# Tuning a minibinder against a bacterial Impact domain protein

The target is a bacterial Impact N-terminal domain-containing protein, possibly a single domain of it. Its site combines an exposed strand edge, a neighboring hydrophobic patch and an acidic loop.

Target sequence: MTSPVIKPQISLGFDDIITPKSENILASEVLVDRGSKYGYGFTQVQGKEDIKTFMKHIRSTKPFDTADHCSYAFRIRSPEGVLVEGKGDDGETGAGQCILRELKRENIEQAILVVSRHFGGVYLQTDRYKNVVDVARMGIEMM

Starting minibinder, 79 residues: EIVLSAPNNELRVYATPAELSSPALLRYIVEIAGAMMKINKKLFPKSERRRMRRRLRRLRRRARGGGGEEEDEEEEDDQ

Computed backbone of the complex, before any changes:
């Protein structure tokens, strides 16, 4: 089931696999909500080394290195053609799934997408999931 | 389908039973899972890493045709 927030016309590309055209793209403060600041990061990934290198890069890059949450998801085809999906929430329950769902809707493979959040002191409740989806879409648009 | 999950992380592999017999695929899965465990110590707690390591050892044994001992004789350095 696709997300009801996303327009059906995106599904027109469900036969076309999308892979990022650029590598190591990071953007900070792309959305600010009640003091919380969000960023995204993405790169092409084929396997273990790409994931390892990119996540190390993010951890060493301001302001991502001090983010309170760095949630992520990836979709990769193994050399044998087997789909492998991964996600992580980093204490923002459900955020990894939100990111993964956006990657699935856009038929994106060979990519990892990270959404970072610096907590702004105000509890956002369900708006935090909307913000994660919005930021994930901003990243996907740059792919 | 294999699902390797922990409270904050999940790896899902859409493989048929025949594909899961492939040593190359199993190695790929183990490598990806290992990368996830090392993403950030704060993102993958020690207890989850330990549990995942046990699951990965099981997968490695299947890739080698089962039964072996001492296949994980190297302890990981906590950096």
């Amino acid at each position: 089931m696709t997300s009801p927030v996303i327009k059906p016309q995106i599904s027109l590309g469900f036969d076309d696999i999308i892979t990022p055209k650029s590598e190591n793209i990071l953007a900070s403060e792309v959305l600010v909500d009640r003091g919380s600041k969000y960023g995204y990061g993405f790169t092409q990934v084929q396997g273990k080394e790409d994931i390892k290198t990119f996540m190390k890069h993010i951890r060493s890059t301001k302001p991502f290195d001090t983010a309170d949450h760095c949630s992520y998801a990836f979709r990769i085809r193994s050399p044998e053609g087997v789909l492998v999906e991964g996600k992580g929430d980093d204490g923002e329950t459900g955020a990894g799934q939100c990111i993964l769902r956006e990657l699935k809707r856009e038929n994106i493979e060979q990519a990892i997408l990270v959404v970072s959040r610096h907590f702004g002191g105000v509890y956002l409740q369900t708006d935090r999931y909307k913000n994660v989806v919005d930021v994930a879409r901003m990243g996907i648009e740059m792919m | 389908e294999i699902v390797l999950s922990a409270p904050n992380n999940e790896l899902r592999v859409y493989a048929t039973p025949a594909e899961l017999s492939s040593p190359a695929l199993l190695r790929y899965i183990v490598e990806i899972a290992g990368a996830m465990m090392k993403i950030n110590k704060k993102l993958f707690p020690k207890s989850e890493r330990r549990r995942m390591r046990r699951r990965l050892r099981r997968l490695r044994r299947r890739a080698r045709g089962g039964g072996g001992e001492e296949e994980d004789e190297e302890e990981e350095d906590d950096q």

All structures and outcomes described here are computed predictions, not laboratory measurements.

Binder residues 8 to 14 pair backbone to backbone with the target's Leu83, Glu85, Lys87 and Asp89. Alongside, the binder's second helix covers target Tyr72 and Phe74. Each trial mutates the parent, meaning the best binder so far, and is compared with it.

## Trial 1: Glu31 to Trp

Glu31, in the binder's second helix, rests against target Lys48. With Trp in its place, computed binding goes down, and the parent stays.

Trp still touches Lys48, but binder Tyr28 and Ile32 lose contact with target Gly47. The bulky ring may disturb how the helix sits.

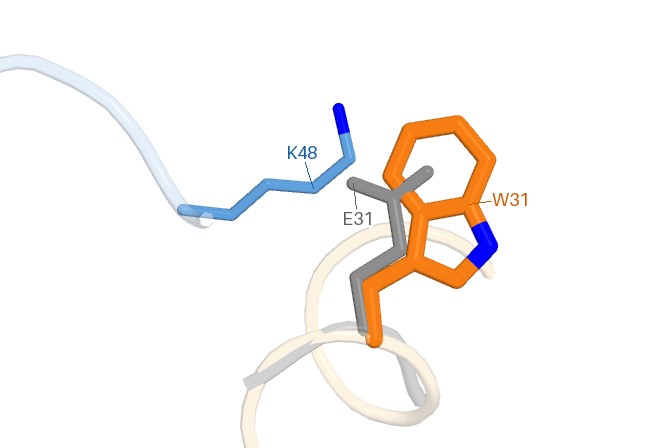
Glu31 to Trp beside target Lys48, with the old side chain gray, the new one orange and the target residue blue. These views use one predicted model apiece and draw its polar contacts as dashes; some don't hold up in repeat predictions, and the text doesn't count them.

## Trial 2: Glu31 to Gln

Gln keeps the shape of Glu31 but removes its negative charge beside target Lys48. Computed binding holds steady, so the parent is unchanged.

Gln makes the same contact, suggesting that the charge contributes little here.

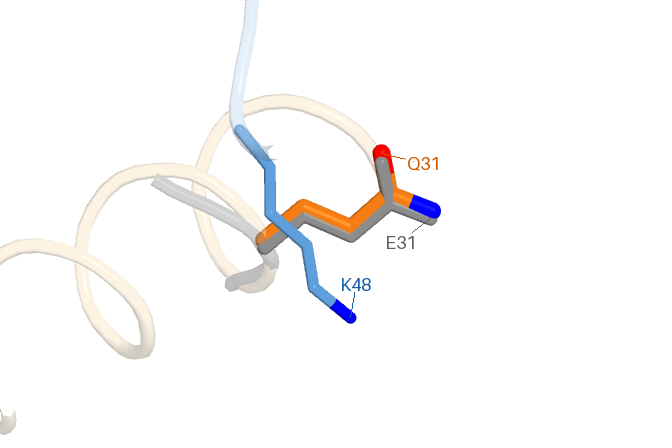
Glu31 to Gln beside target Lys48.

## Trial 3: Leu43 to His

Leu43, in the loop after the binder's second helix, lies against target Asp90. Computed binding goes up with His, and this variant becomes the parent.

His43 touches target Asp90 and Gly91. Binder Asn40 also reaches Asp90, while binder Ala35 leaves target Lys48 and Ile51. A polar ring capable of hydrogen bonding probably suits this acidic loop better than a hydrocarbon does.

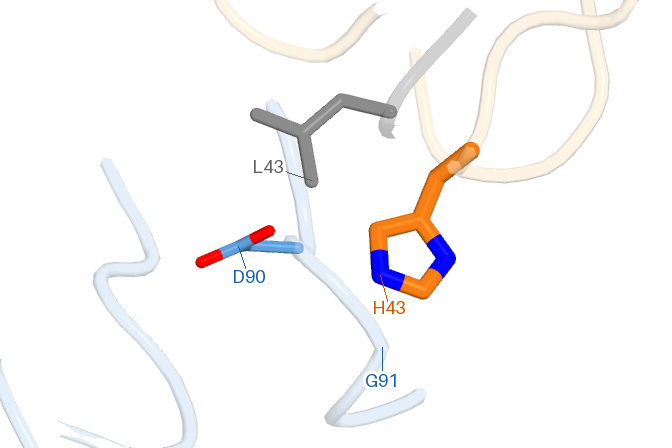
Leu43 to His near target Asp90 and Gly91, with the old binder laid onto the new pose.

## Trial 4: Glu31 to Gln

Glu31, still against target Lys48, changes to Gln again, now with His43 present. Computed binding is about the same, and the mutation is not kept.

The Lys48 contact persists, although binder Lys38 comes near the like-charged target Lys52. Position 31 again appears indifferent to losing its charge.

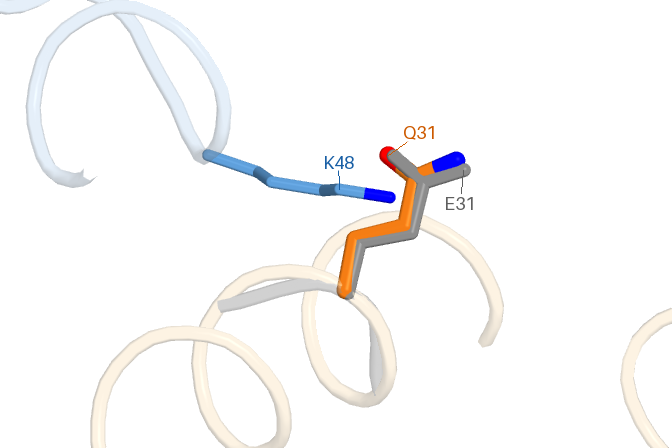
Glu31 to Gln, shown with target Lys48.

## Trial 5: Ala24 to Val, Met36 to Tyr, Lys42 to Ser

In the binder's second helix, Met36 sits on target Tyr72 and Phe74, and Ala24 grazes target Glu80. Loop residue Lys42 brushes target Asp90. Computed binding goes down sharply, and the parent stays.

The variant cannot be placed reliably on the target. A rigid Tyr may not fit where flexible Met does, but the three effects cannot be separated.

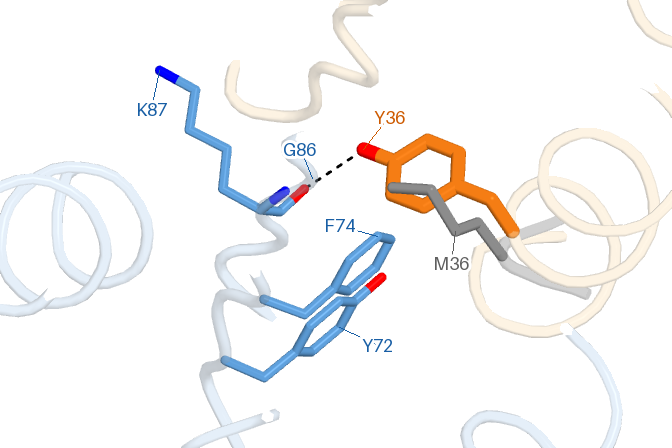
Met36 to Tyr with target Tyr72, Phe74, Gly86 and Lys87.

## Trial 6: Leu11 to Tyr

Leu11 points from the binder's pairing strand toward target Phe74 and Val84. Tyr sends computed binding far down, so Leu remains.

The ring touches the same residues, and binder Tyr28 loses target Ile76. The likeliest reading is that Tyr is too large, or too polar at its tip, for this hydrophobic space.

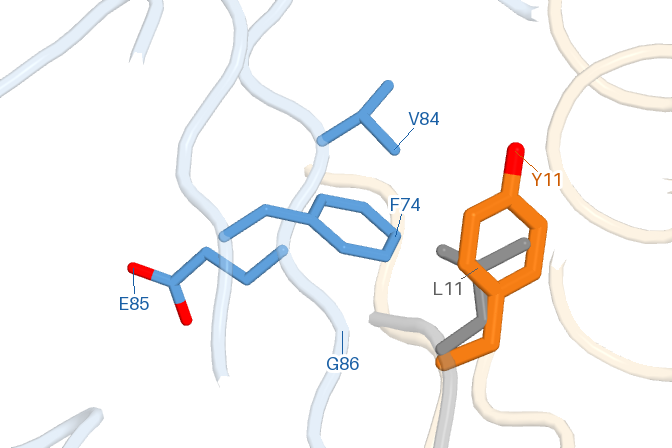
Leu11 to Tyr near target Phe74 and Val84.

## Trial 7: Tyr14 to Trp

Tyr14, just past the pairing strand, lies against target Leu83 and Glu85, hydrogen bonding to Glu85 and to the Leu83 backbone. Computed binding goes down with Trp, which is set aside.

Trp keeps all these interactions, so the contacts do not explain the loss.

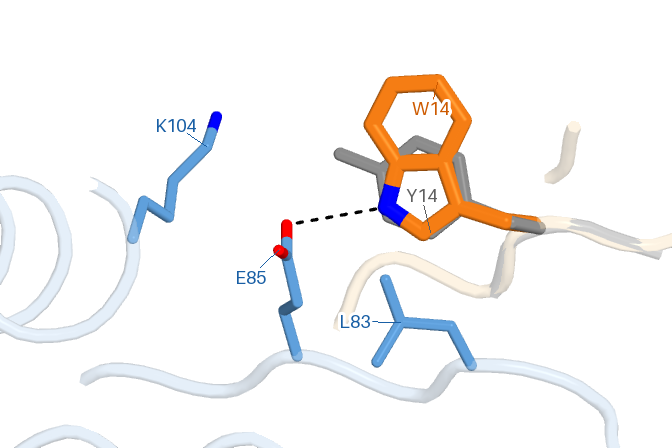
Tyr14 to Trp with target Leu83, Glu85 and Lys104.

## Trial 8: Leu25 to Ser, Ile39 to Leu, Asn40 to Phe

Along the binder's second helix, Leu25 touches target Val82, and Ile39 touches target Met55 and Tyr72. Asn40 hydrogen bonds to target Arg59 and meets target Asp90. Together, the mutations drive computed binding steeply down, and none is kept.

Ser25 scarcely reaches Val82. Phe40 takes over Tyr72 and shares Met55, while Leu39 shifts toward target Ile51 and Lys52. Lost hydrophobic contact at one end of the helix, or repacking at the other, could be responsible.

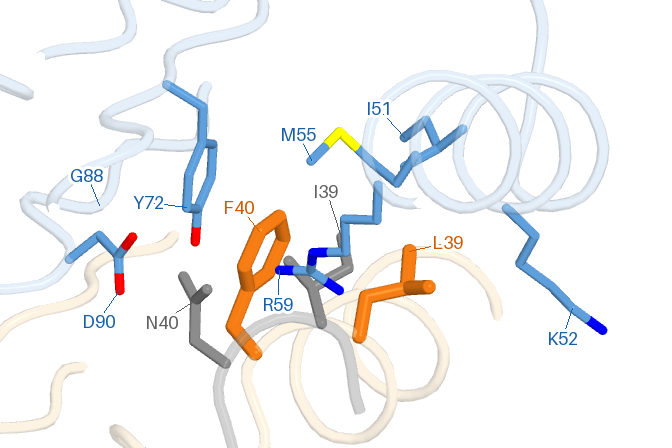
Ile39 to Leu and Asn40 to Phe among target Ile51, Lys52, Met55, Arg59, Tyr72 and Asp90.

## Trial 9: Met36 to Glu

Met36, which covers target Tyr72 and Phe74, now changes alone. Computed binding goes down a long way, and the parent keeps Met.

No dependable bound arrangement emerges. Burying a carboxylate against aromatic rings strips away its water with little compensation, which probably accounts for the drop.

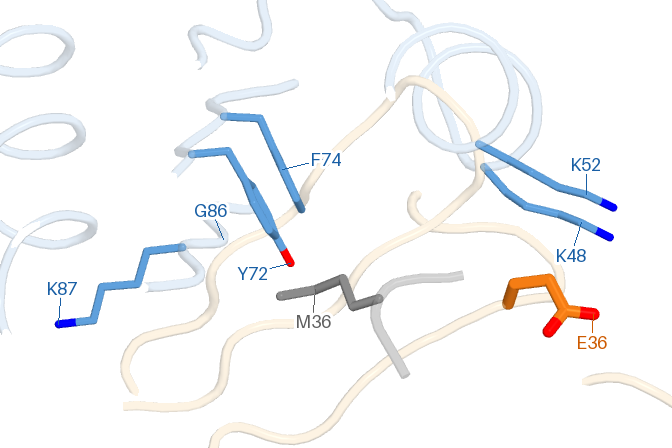
Met36 to Glu near target Tyr72 and Phe74, with the variant laid onto the parent's pose.

## Trial 10: Asn9 to Ile

In the parent, strand residue Asn9 only skims target Tyr72, Lys87 and Gly88. With Ile, computed binding goes up, and the mutation is carried forward.

Ile9 touches those residues just as lightly, but binder Asn40 now hydrogen bonds to Tyr72, and the backbone of binder Ile39 to target Arg59. The benefit may be indirect: Ile favors strand conformations and could help settle the nearby helix.

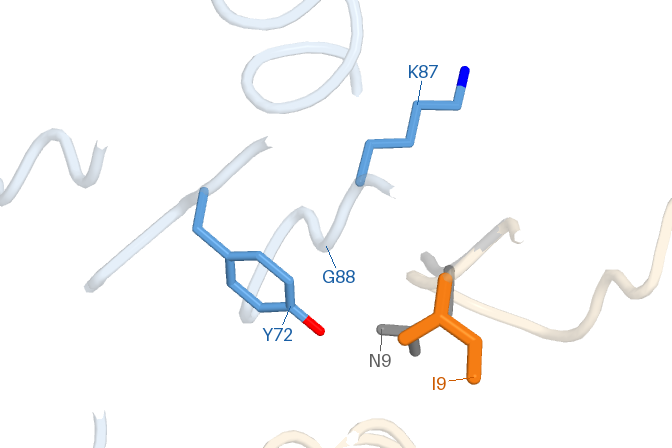
Asn9 to Ile with target Tyr72, Lys87 and Gly88.

## Trial 11: Leu11 to Ile, Arg12 to Met, Leu25 to Pro

Leu11 contacts target Phe74 and Val84, Arg12 pairs with the backbone of target Glu85, and Leu25 meets target Val82. Computed binding goes down heavily, leaving the parent in place.

Ile11 loses Phe74, Met12 preserves the backbone bond, and Pro25 touches target Glu80 and Val82. Proline may distort the helix, since binder Ile32 also loses target Gly47 and Lys48, but no single cause is isolated.

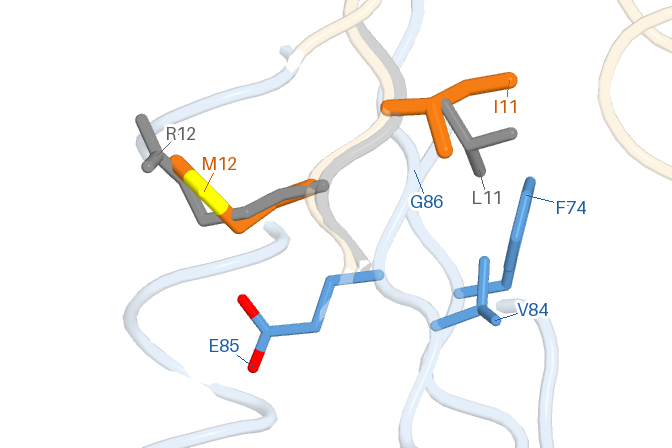
Leu11 to Ile and Arg12 to Met with target Phe74, Val84, Glu85 and Gly86.

## Trial 12: Val13 to Trp

Val13, on the pairing strand, rests on target Val84. Under this mutation computed binding goes far down, so Val stays.

Trp still meets Val84, and binder Ile29 joins it. No lost contact explains the drop, though so large a ring may crowd the space between the binder's strand and helix.

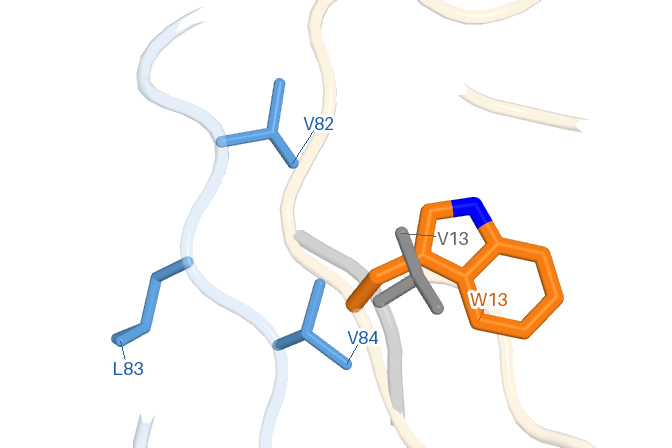
Val13 to Trp beside target Val82, Leu83 and Val84.

## Trial 13: Arg12 to Lys, Leu25 to Met, Ile32 to Met

Arg12 pairs with target Glu85, and Leu25 touches target Val82. Midway along the helix, Ile32 nestles against target Gly47, Lys48 and Phe74. Computed binding goes down sharply, and the set is discarded.

The new residues keep those contacts, and Met32 adds target Ile51, while binder Tyr28 shifts from target Gln46, Gly47 and Ile76 toward Val84. Even conservative changes may together reseat a helix, though their separate roles are unknown.

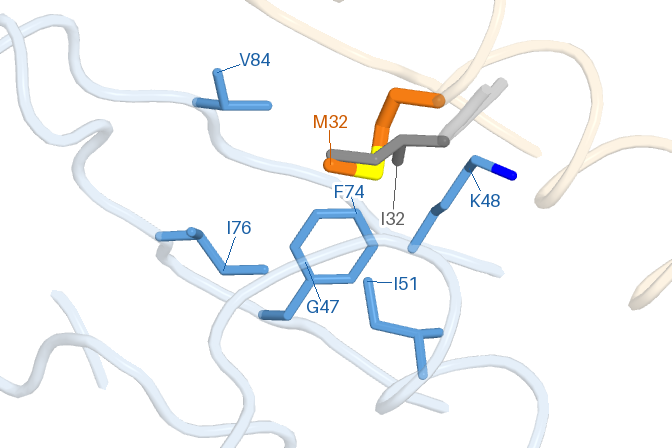
Ile32 to Met among target Gly47, Lys48, Ile51 and Phe74.

## Trial 14: Glu10 to Ala

Strand residue Glu10 holds target Lys87 through backbone pairing, packing and a salt bridge. Ala brings computed binding down, and Glu is retained.

Pairing and packing survive, but the salt bridge disappears, and binder His43 loses target Gly91. The charge pair probably makes a useful contribution.

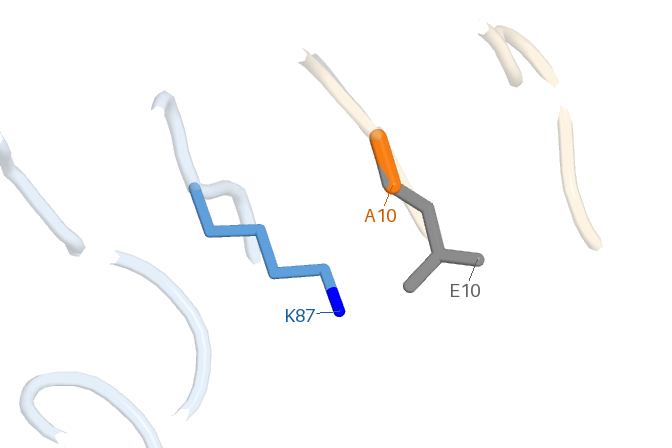
Glu10 to Ala beside target Lys87.

## Trial 15: Ile2 to Leu, Glu31 to Gln, Phe44 to Met

Ile2, in the binder's first strand, and Phe44, in a loop, have no lasting contact with the target. Glu31 leans on target Lys48. Computed binding goes up, and all three mutations enter the parent.

Leu2 and Met44 still lack steady contacts, and Gln31 keeps Lys48. Binder Tyr28 gains packing against target Gln46, and binder Met36 against target Lys87. Because Gln31 alone was neutral in earlier parents, the other changes may help indirectly, but none can be credited individually.

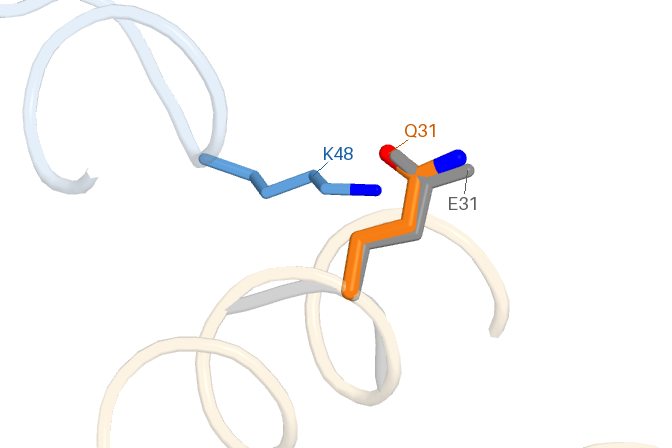
Glu31 to Gln next to target Lys48.

## Trial 16: Tyr28 to Leu

Helix residue Tyr28 hydrogen bonds to the backbone of target Gln46 and spreads over target Gly47, Ile76, Ser78 and Pro79. Computed binding hardly moves with Leu, so the parent stands.

Leu28 retains only Ser78, while binder Ile32 trades target Lys48 for Ile51. The ring's broad contacts apparently add little overall, or repacking compensates for them.

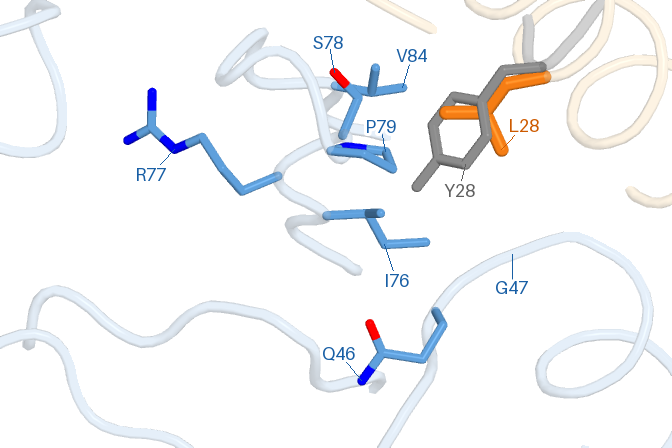
Tyr28 to Leu with target Gln46, Gly47, Ile76, Ser78 and Pro79.

## Trial 17: Leu11 to Val

Leu11, against target Phe74 and Val84, is shortened to Val. Computed binding stays level, and the parent keeps Leu.

Val loses Phe74 and only brushes Val84. Taken with the Tyr result, this suggests that the position tolerates a smaller side chain much better than a larger one.

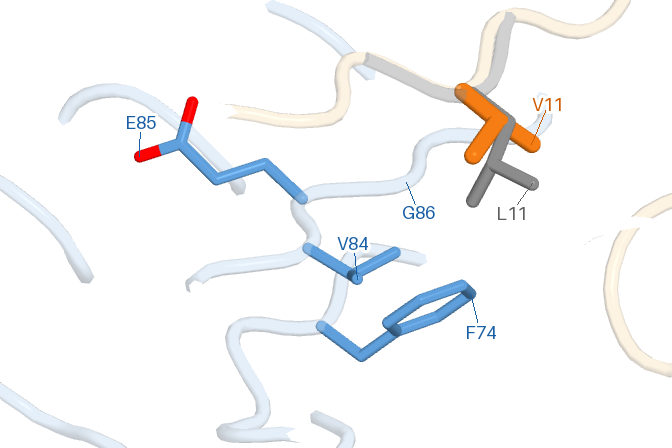
Leu11 to Val near target Phe74 and Val84.

## Trial 18: Asn8 to Lys, Tyr14 to Asn, Asn40 to Glu

Loop residue Asn8 hydrogen bonds to the target backbone at Asp89 and Gly91. Tyr14 engages target Leu83 and Glu85, and Asn40 bonds to target Tyr72. Computed binding goes down steeply, and the parent stays.

Lys8 and Asn14 keep only their backbone pairing. Glu40 loses Tyr72 and sits near target Asp90, whose backbone no longer bonds to binder His43. Charge repulsion and lost side-chain contacts may both contribute.

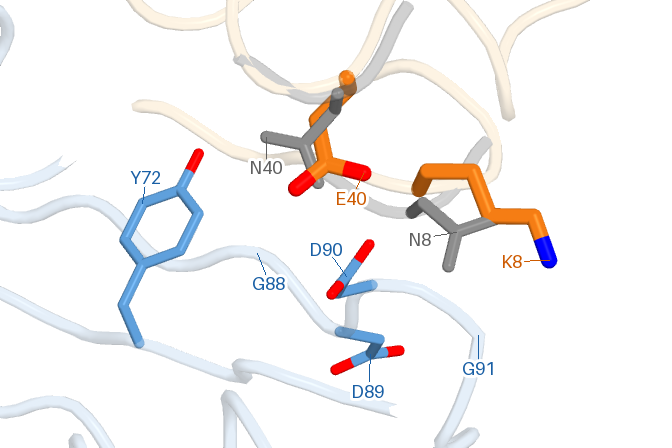
Asn8 to Lys and Asn40 to Glu with target Tyr72, Asp89, Asp90 and Gly91.

## The best design

The best design comes from trial 15 and carries Ile2 to Leu, Asn9 to Ile, Glu31 to Gln, Leu43 to His and Phe44 to Met. Its computed binding is far above that of the start, and its interface is predicted with confidence.

Final sequence: ELVLSAPNIELRVYATPAELSSPALLRYIVQIAGAMMKINKKHMPKSERRRMRRRLRRLRRRARGGGGEEEDEEEEDDQ

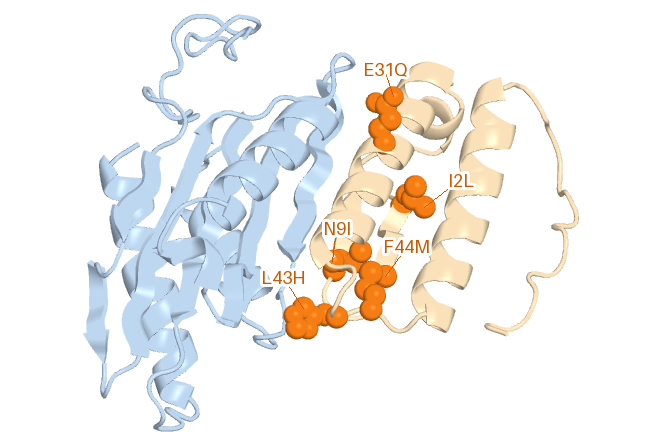
The final complex, with the target pale blue, the binder pale orange and side chains that differ from the start as orange spheres.

## What this target wants from a binder

The predictions favor a binder strand paired along target residues 83 to 89. It does best with Glu10 opposite target Lys87, compact hydrophobic side chains at positions 11 and 13, and Tyr rather than Trp at 14.

On the binder's helix, they favor flexible, nonpolar Met36 over target Tyr72 and Phe74. Binder Leu25, Ile32 and Ile39 complete the hydrophobic face, although they are tested only in combinations. Position 28 accepts Tyr or Leu, and position 31 Glu or Gln. Toward the acidic loop, the best design turns polar, with binder Asn40 bonding to target Tyr72 and binder His43 to target Asp90.

The predictions disfavor large aromatic rings at binder positions 11, 13 and 31, a negative charge at 36, and loss of the salt bridge at 10. Less certainly, they also argue against proline in the helix and an acidic side chain beside target Asp90.